# Mutations in a minibinder for a molybdenum cofactor assembly chaperone

The target was the nitrate reductase molybdenum cofactor assembly chaperone from Chloroflexota.

Target sequence: MRQFGLLAEALRYPAPGRLEILRQNGMELADEGCKIAYSHFINGISQLRLGDWEELHTRTLDLNPPAAPYIGYQTWGDNYQRGTFMSMMNRAIAAHQVDSDGELPDHLIPVLRLVDALDEPLDELIEVLSPAVDRIHAAMEKADPTNPYVNLMKAIAITCSSIMRTPIPTVNRN

Starting binder sequence: MTIEEEIEEAAEKLIAVAKLLKYNYDDLSPEERREKVAEYQALKAELNRLINESGFYIGFDFWDVLR

Backbone model:
Amino acid sequence: MRQFGLLAEALRYPAPGRLEILRQNGMELADEGCKIAYSHFINGISQLRLGDWEELHTRTLDLNPPAAPYIGYQTWGDNYQRGTFMSMMNRAIAAHQVDSDGELPDHLIPVLRLVDALDEPLDELIEVLSPAVDRIHAAMEKADPTNPYVNLMKAIAITCSSIMRTPIPTVNRN
Amino acid sequence: MTIEEEIEEAAEKLIAVAKLLKYNYDDLSPEERREKVAEYQALKAELNRLINESGFYIGFDFWDVLR
Repeated sequence: MRQFGLLAEALRYPAPGRLEILRQNGMELADEGCKIAYSHFINGISQLRLGDWEELHTRTLDLNPPAAPYIGYQTWGDNYQRGTFMSMMNRAIAAHQVDSDGELPDHLIPVLRLVDALDEPLDELIEVLSPAVDRIHAAMEKADPTNPYVNLMKAIAITCSSIMRTPIPTVNRN
Repeated sequence: MTIEEEIEEAAEKLIAVAKLLKYNYDDLSPEERREKVAEYQALKAELNRLINESGFYIGFDFWDVLR
């Protein structure tokens, strides 16, 4: 499934031509709620000159962000458990030849790309990813609900929920 | 130089630019801001590359220094 990888592209540092690629990627999103949230993100950043978009990205996701976009950090903080998780992620990223985009292995970009590269998502990975995405979204919204990236985080959260919404079929009532 | 010394050197360079952007941002022209952000991103990518190549994530606390 390429849905997570399409969303990872939107987290990358801005560059000339990137907006047009992100617009095209939006047409490939399957979930309607995700598509709506993503379109709000696109509308927000499309009004920015490239330099202003670069500054927004840096303030939101990189230098002193409301919530650092590292799912291991969001789960355990910066300690031994995060280090163990990052080691495991680094091995999985290498084994599936995932391009980390120059990020640490628990950053959302390589994590989302890894989810797409797996034939079947690891339960441990999904159990870490979904709550971390929710925490990042909530913190970003609290800091500035008008930030376009709030809508991107919402789109990612919806996509994570889609995977977790398919429970084992319950028994027939009859 | 050892991988640990390379990591420390890369972190020092990144921290210096990060502090400039954090504390002196308003003193920079729009062009200087873009140039320093690009430098920050390149230094971050280099630090991350060294950390990923080392494979040793346990005990890494670089981000505490930035705060």

Every structure and binding effect described here was predicted by computation, not measured.

## Asn48 to Arg

Asn48, in the binder's second helix, hydrogen-bonded to the backbone of target Gly102 and lay against Glu103 and Leu104. The binder carrying Arg here was predicted to bind far less well than its parent, the starting design.

Arg48 kept the backbone bond and formed a salt bridge with target Glu103, but the binder shifted. Although contacts appeared elsewhere, binder Lys44 and Asn52 lost their bonds to Glu103, and binder Ile51 left Leu104. The longer side chain probably gained its ion pair at the expense of the surrounding network. The mutation was dropped.

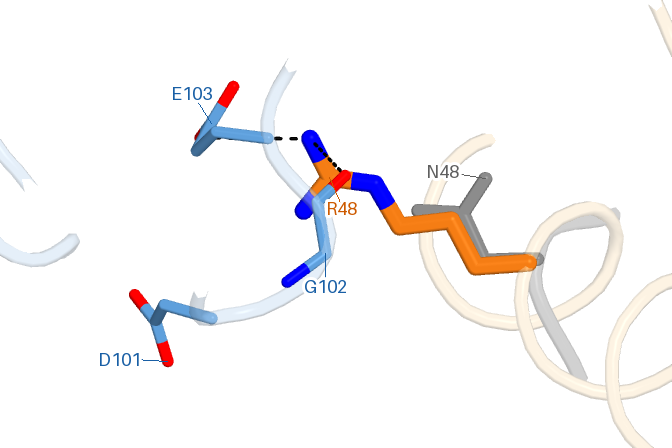
Asn48 to Arg beside target Asp101, Gly102 and Glu103, with the parent superimposed on the new pose, the old side chain gray, the new one orange and target residues blue. These views use one predicted model apiece and draw its polar contacts as dashes; some don't hold up in repeat predictions, and the text doesn't count them.

## Ala18 to Pro and Lys44 to Pro

Ala18, in the binder's first helix, grazed target Leu63, while Lys44, in the second, formed salt bridges with target Asp62 and Glu103. With proline at both positions, the predicted grip on the target loosened greatly.

The mutant could not be placed on the target with confidence. Proline lacks the amide hydrogen that a helix needs, so both helices may have been distorted, and the lysine's charge was gone as well. The parent was retained.

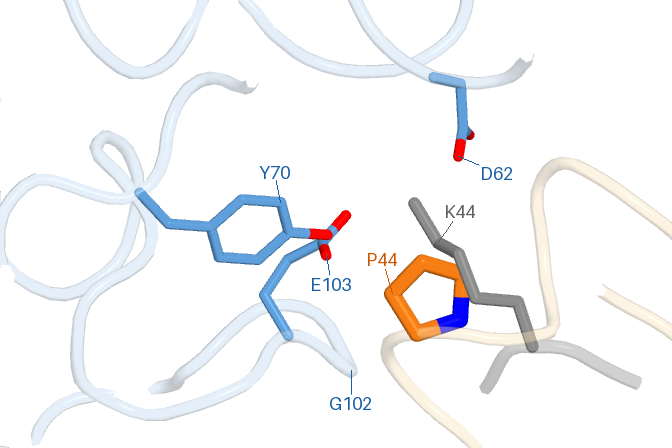
Lys44 to Pro, with the mutant superimposed on the parent's pose, near target Asp62, Tyr70, Gly102 and Glu103.

## Ile51 to Met

Ile51, in the binder's second helix, rested against target Leu104. For the Met mutant, predicted binding persisted essentially unchanged.

Met51 covered the same leucine, suggesting that either hydrophobic shape would serve. The backbone of binder Phe60 and Asp61 gained hydrogen bonds to target Asp78, while binder Tyr57 traded some of its packing for contact with Leu104. Ile51 was kept.

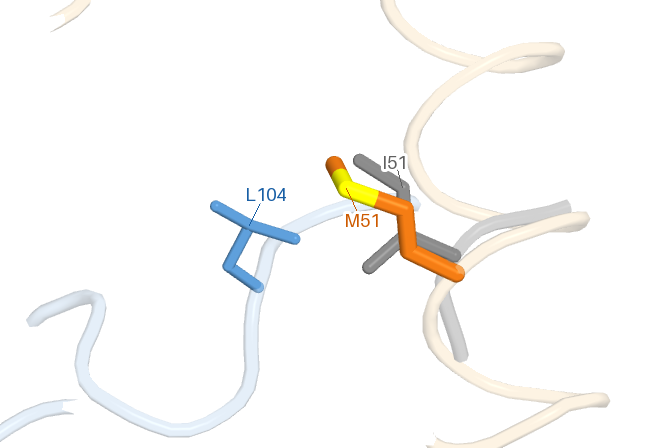
Ile51 to Met beside target Leu104.

## Phe60 to Tyr

Phe60, in the loop before the binder's third helix, made only glancing contact with target Asp78. The binder carrying Tyr here was predicted to outperform the parent in binding the target.

Tyr60 had no persistent partner on the target, and binder Tyr25 lost its packing against target Glu55, so the contacts did not explain the gain. This mutant became the parent.

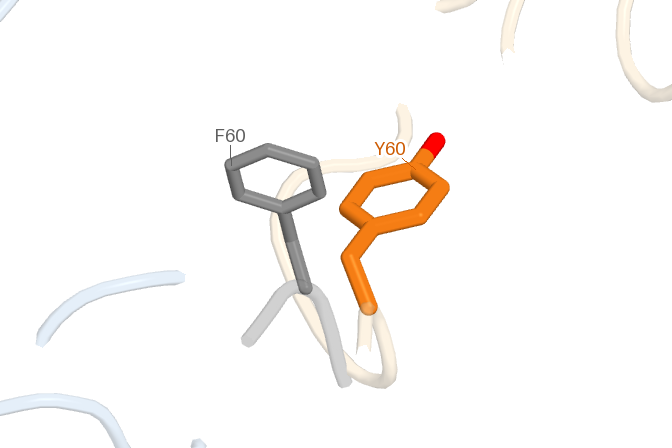
Phe60 to Tyr, with no target residue near enough to be drawn.

## Arg33 to Tyr and Tyr40 to Lys

Both mutations lay in the binder's second helix. Arg33 brushed target Glu55, whereas Tyr40 hydrogen-bonded to target Asp62 and packed against it and Leu63. The modelled grip of the double mutant loosened sharply.

No reliable bound arrangement emerged. Lysine might seem a good partner for an aspartate, but it probably could not replace the ring's broad nonpolar surface against Leu63. The change at position 33 may also have contributed, and neither was kept.

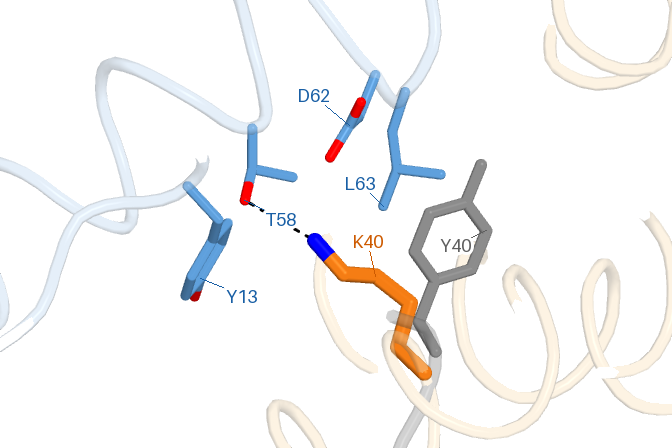
Tyr40 to Lys among target Tyr13, Thr58, Asp62 and Leu63.

## Leu21 to Gln

Leu21, in the binder's first helix, made a hydrophobic contact with target Leu63. For the Gln mutant, binding was predicted to deteriorate.

Gln21 still reached Leu63, and several contacts along the binder's second helix rearranged. An amide held against a leucine gives up water without receiving hydrogen bonds in return, which probably made it the poorer partner. Leu21 stayed.

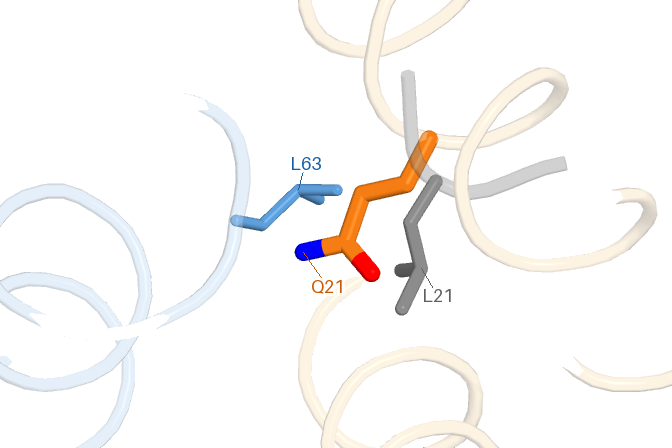
Leu21 to Gln beside target Leu63.

## Lys44 to Glu and Trp63 to Arg

Binder Lys44 paired with target Asp62 and Glu103, and Trp63, in the binder's third helix, leaned on target Leu104. Carrying Glu44 and Arg63, the binder underperformed the parent in predicted binding.

The old contacts disappeared, and each new residue faced a charge of its own sign: Glu44 near target Asp62, and Arg63 near target Arg82. Repulsion and the missing salt bridges were likely causes, although the cost could not be divided between the mutations. Both were discarded.

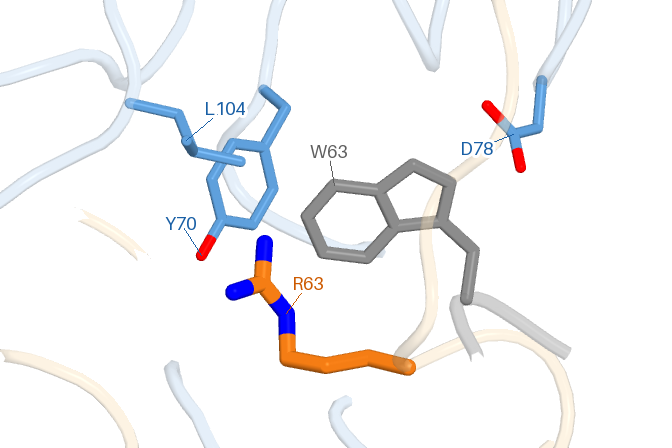
Trp63 to Arg near target Tyr70, Asp78 and Leu104.

## Tyr25 to Lys

Tyr25, in the binder's first helix, hydrogen-bonded to target Glu55. With Lys in its place, the computed grip on the target loosened.

Lys25 found no lasting contact, and it was binder Arg33 that formed a salt bridge with Glu55. The rigid ring had probably positioned its hydroxyl in a way that a flexible chain could not imitate, even with a complementary charge. The parent stood.

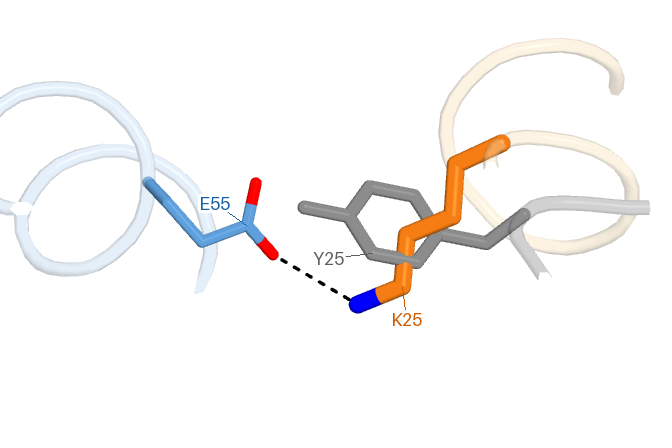
Tyr25 to Lys near target Glu55.

## Ala18 to Ile and Lys44 to Arg

Binder Ala18 only just reached target Leu63, and binder Lys44 bridged target Asp62 and Glu103. For the mutant with Ile18 and Arg44, binding was expected to remain about the same.

Ile18 packed against Leu63, while Arg44 preserved both salt bridges and added a hydrogen bond to target Tyr70. Binder Val37 lost contact with target Tyr13. The acidic pair appeared to accept either positive side chain, but neither mutation was carried forward.

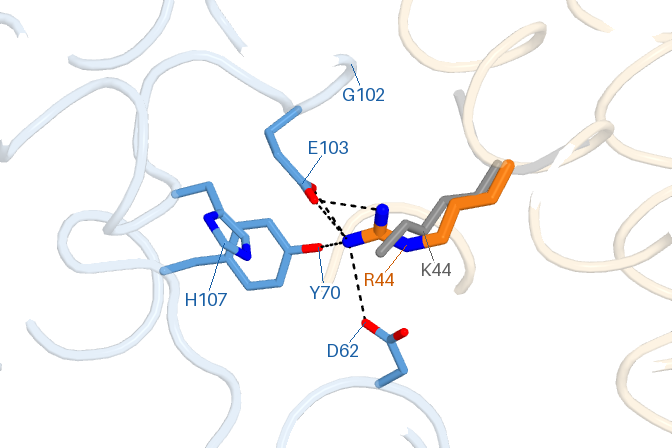
Lys44 to Arg among target Asp62, Tyr70, Gly102, Glu103 and His107.

## Ala18 to Pro

Binder Ala18, at the fringe of target Leu63, was next changed to Pro on its own. This binder fell far short of the parent in predicted binding.

Pro18 packed against Leu63, while binder Tyr40 lost its bond to target Asp62 and binder Asn48 its packing against target Glu103. Since the larger isoleucine had been tolerated alongside Arg44, strain in the helical backbone was a likelier cause than crowding. Ala18 was retained.

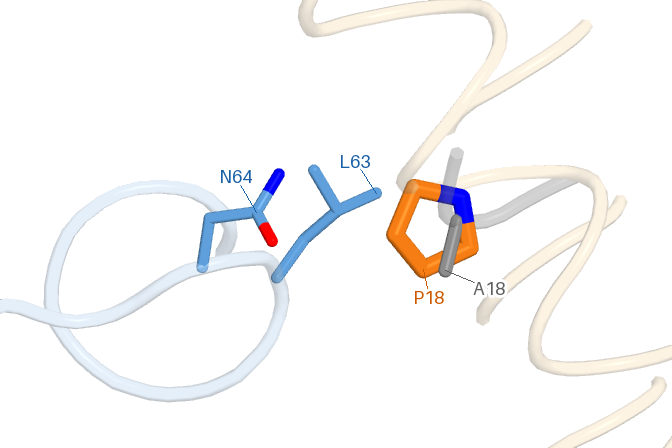
Ala18 to Pro near target Leu63 and Asn64, with the parent superimposed on the new pose.

## Tyr40 to Phe and Trp63 to Gln

Binder Tyr40 lay against target Asp62 and Leu63 and hydrogen-bonded to the aspartate, while binder Trp63 touched target Leu104. With Phe40 and Gln63, the predicted grip on the target tightened greatly.

Phe40 gave up the hydrogen bond but kept the packing and extended it to target Thr58. Gln63 settled against target Tyr70 and Tyr73 and made a backbone hydrogen bond to Asp78. The binder's first helix also engaged more fully: its Leu21 backbone bonded to target Arg59, its Tyr25 packed against that arginine, and its Lys22 bonded to the backbone of target Leu63. Binder Val37 and Asn48 lost their packing against target Tyr13 and Glu103, respectively.

The ring at position 40 thus seemed to matter more than its hydroxyl, and a smaller, neutral residue at 63 may have let the binder seat better. Neither mutation was tested alone, so the credit belonged to the pair. Both joined Tyr60 in the new parent.

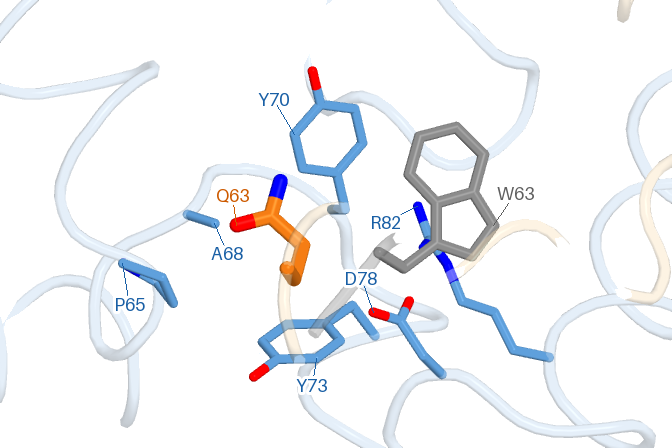
Trp63 to Gln near target Tyr70, Tyr73, Asp78 and Arg82, with the earlier binder superimposed on the new pose.

## Arg67 to Lys

Arg67, the binder's C-terminal residue, touched target Pro65 and hydrogen-bonded to Tyr73. For the Lys mutant, computed binding held about steady.

Lys67 kept the proline contact without the hydrogen bond, which suggested that this bond at the chain's end contributed little. Arg67 remained in the parent.

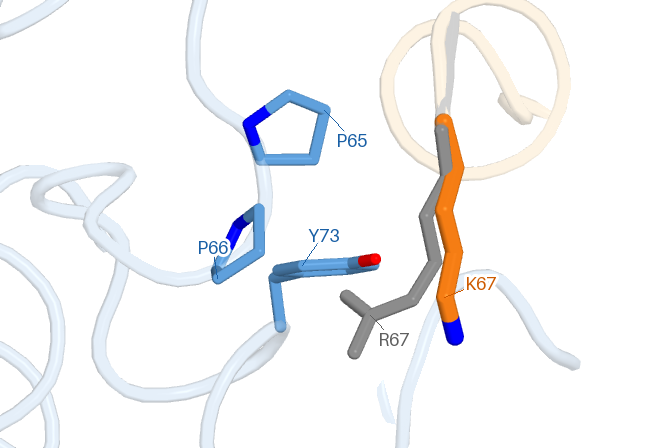
Arg67 to Lys beside target Pro65, Pro66 and Tyr73.

## Val37 to Thr and Tyr57 to Trp

Val37, in the binder's second helix, now rested on target Glu55. Tyr57, in the following loop, spread across target Gly83, Met86, Ser87, Asn90 and Pro105 and hydrogen-bonded to Asn90. The binder carrying Thr37 and Trp57 roughly matched the parent in predicted binding.

Thr37 touched both Glu55 and Thr58 of the target. Trp57 covered the same patch as the tyrosine without bonding to Asn90, so aromatic coverage was plausibly the main requirement there. Neither mutation was adopted.

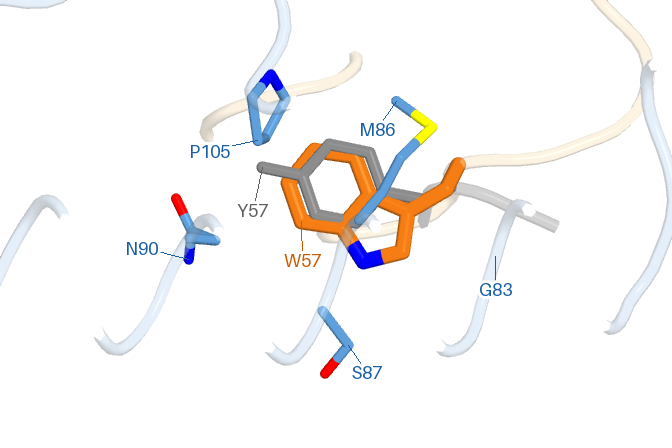
Tyr57 to Trp against target Gly83, Met86, Ser87, Asn90 and Pro105.

## Lys36 to Tyr and Val37 to Thr

Of these neighbours in the binder's second helix, Lys36 had no stable target contact and Val37 met target Glu55. With Tyr36 and Thr37, the modelled grip neither tightened nor loosened appreciably.

Tyr36 likewise found no partner, and Thr37 again added target Thr58. Binder Asp61 gained a salt bridge with target Arg82, while binder Gln63 parted from target Tyr70. Such exchanges may have offset one another, and the parent was kept.

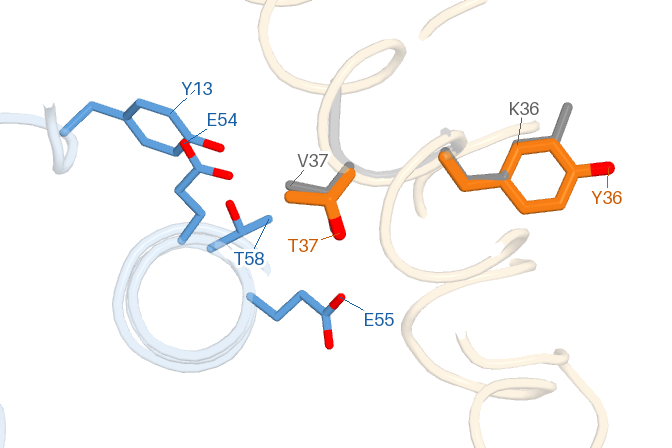
Val37 to Thr and Lys36 to Tyr, with target Tyr13, Glu54, Glu55 and Thr58.

## Val37 to Thr and Asp64 to Glu

Binder Val37 contacted target Glu55. Asp64, in the binder's third helix, sat against target Asp78 and made a backbone hydrogen bond to it despite their like charges. For the mutant with Thr37 and Glu64, predicted binding was little changed.

Thr37 behaved as before, and Glu64 left Asp78 to pack against and hydrogen-bond with target Tyr73. Any relief from repulsion may have been balanced by the contacts surrendered. Both mutations were set aside.

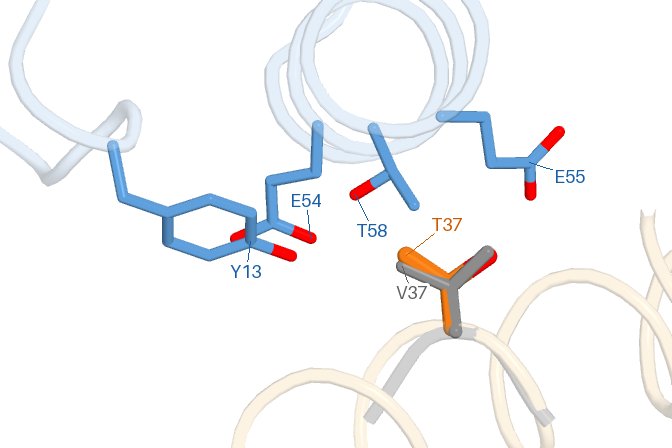
Val37 to Thr near target Tyr13, Glu54, Glu55 and Thr58.

## Lys22 to Asn

Lys22, in the binder's first helix, hydrogen-bonded to the backbone of target Leu63. The binder carrying Asn here was predicted to bind about as well as the parent.

Asn22 also bonded to that backbone, implying that a neutral donor could stand in for a charged one. The parent was unchanged.

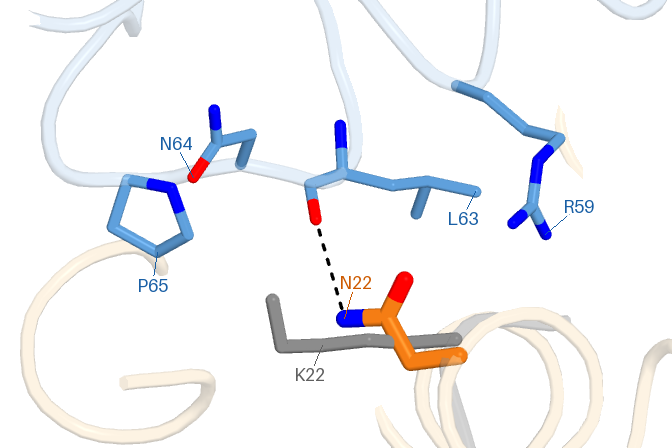
Lys22 to Asn near target Arg59, Leu63, Asn64 and Pro65.

## Val65 to Gln

Val65, in the binder's third helix, made no sustained contact with the target. The expected grip of the Gln mutant was neither tighter nor looser.

Gln65 also stayed clear of the target, which probably explained the indifference, although binder Gln63 lost its contact with target Tyr70. Val65 was kept.

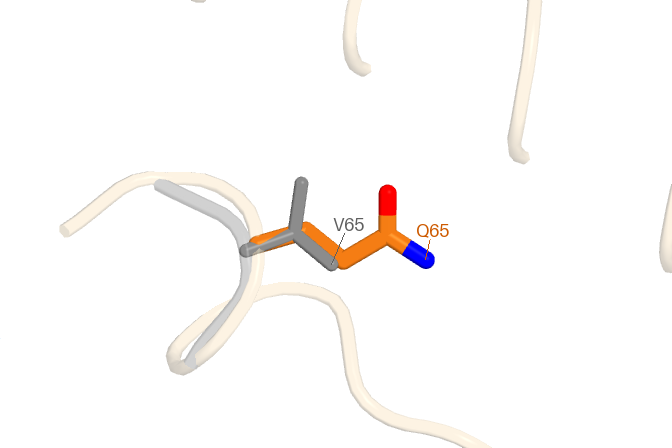
Val65 to Gln, with no target residue near enough to be drawn.

## The resulting binder and the target's preferences

The best design carried Tyr40 to Phe, Phe60 to Tyr and Trp63 to Gln, and was predicted to bind far better than the starting binder. Its interface was modelled with confidence, and its Tyr60 now lay against target Arg82 and Leu104.

Final binder sequence: MTIEEEIEEAAEKLIAVAKLLKYNYDDLSPEERREKVAEFQALKAELNRLINESGFYIGYDFQDVLR

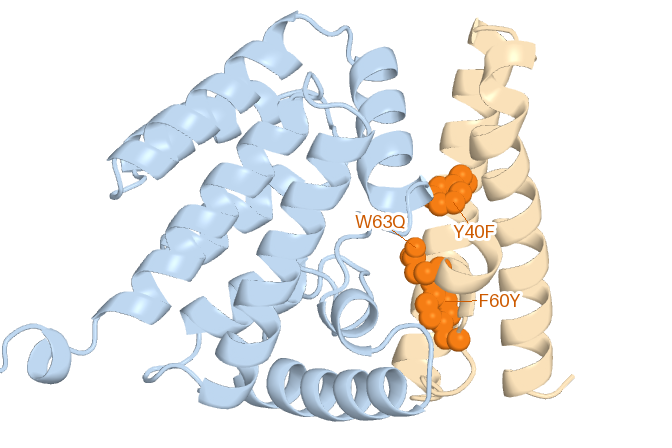
The whole final complex, with the target pale blue, the binder pale orange and the side chains that differ from the start as orange spheres.

The predictions favored nonpolar packing around target Leu63, supplied by binder Leu21 and the ring of Phe40, next to a positive residue at binder position 44, either Lys or Arg, that bridged target Asp62 and Glu103. On one flank they preferred Tyr to Lys at binder position 25, facing target Glu55. On the other they preferred the compact Asn48 to Arg against the backbone of target Gly102, and accepted Ile or Met at position 51 against target Leu104. Further along the binder, they supported a large aromatic residue at 57, Tyr at 60 and, in combination with Phe40, a neutral Gln at 63.

The mutations tried at binder positions 22, 36, 37, 64, 65 and 67 made little predicted difference, even when they added contacts. The designs that the predictions disfavored put proline in a contacting helix, polar side chains in place of those packed against target Leu63, or new like charges beside target Asp62 and Arg82. Nor was an opposite charge enough: near this target's acidic residues, the predictions favored keeping a well-placed ring or hydrogen-bond network over replacing it with Lys or Arg.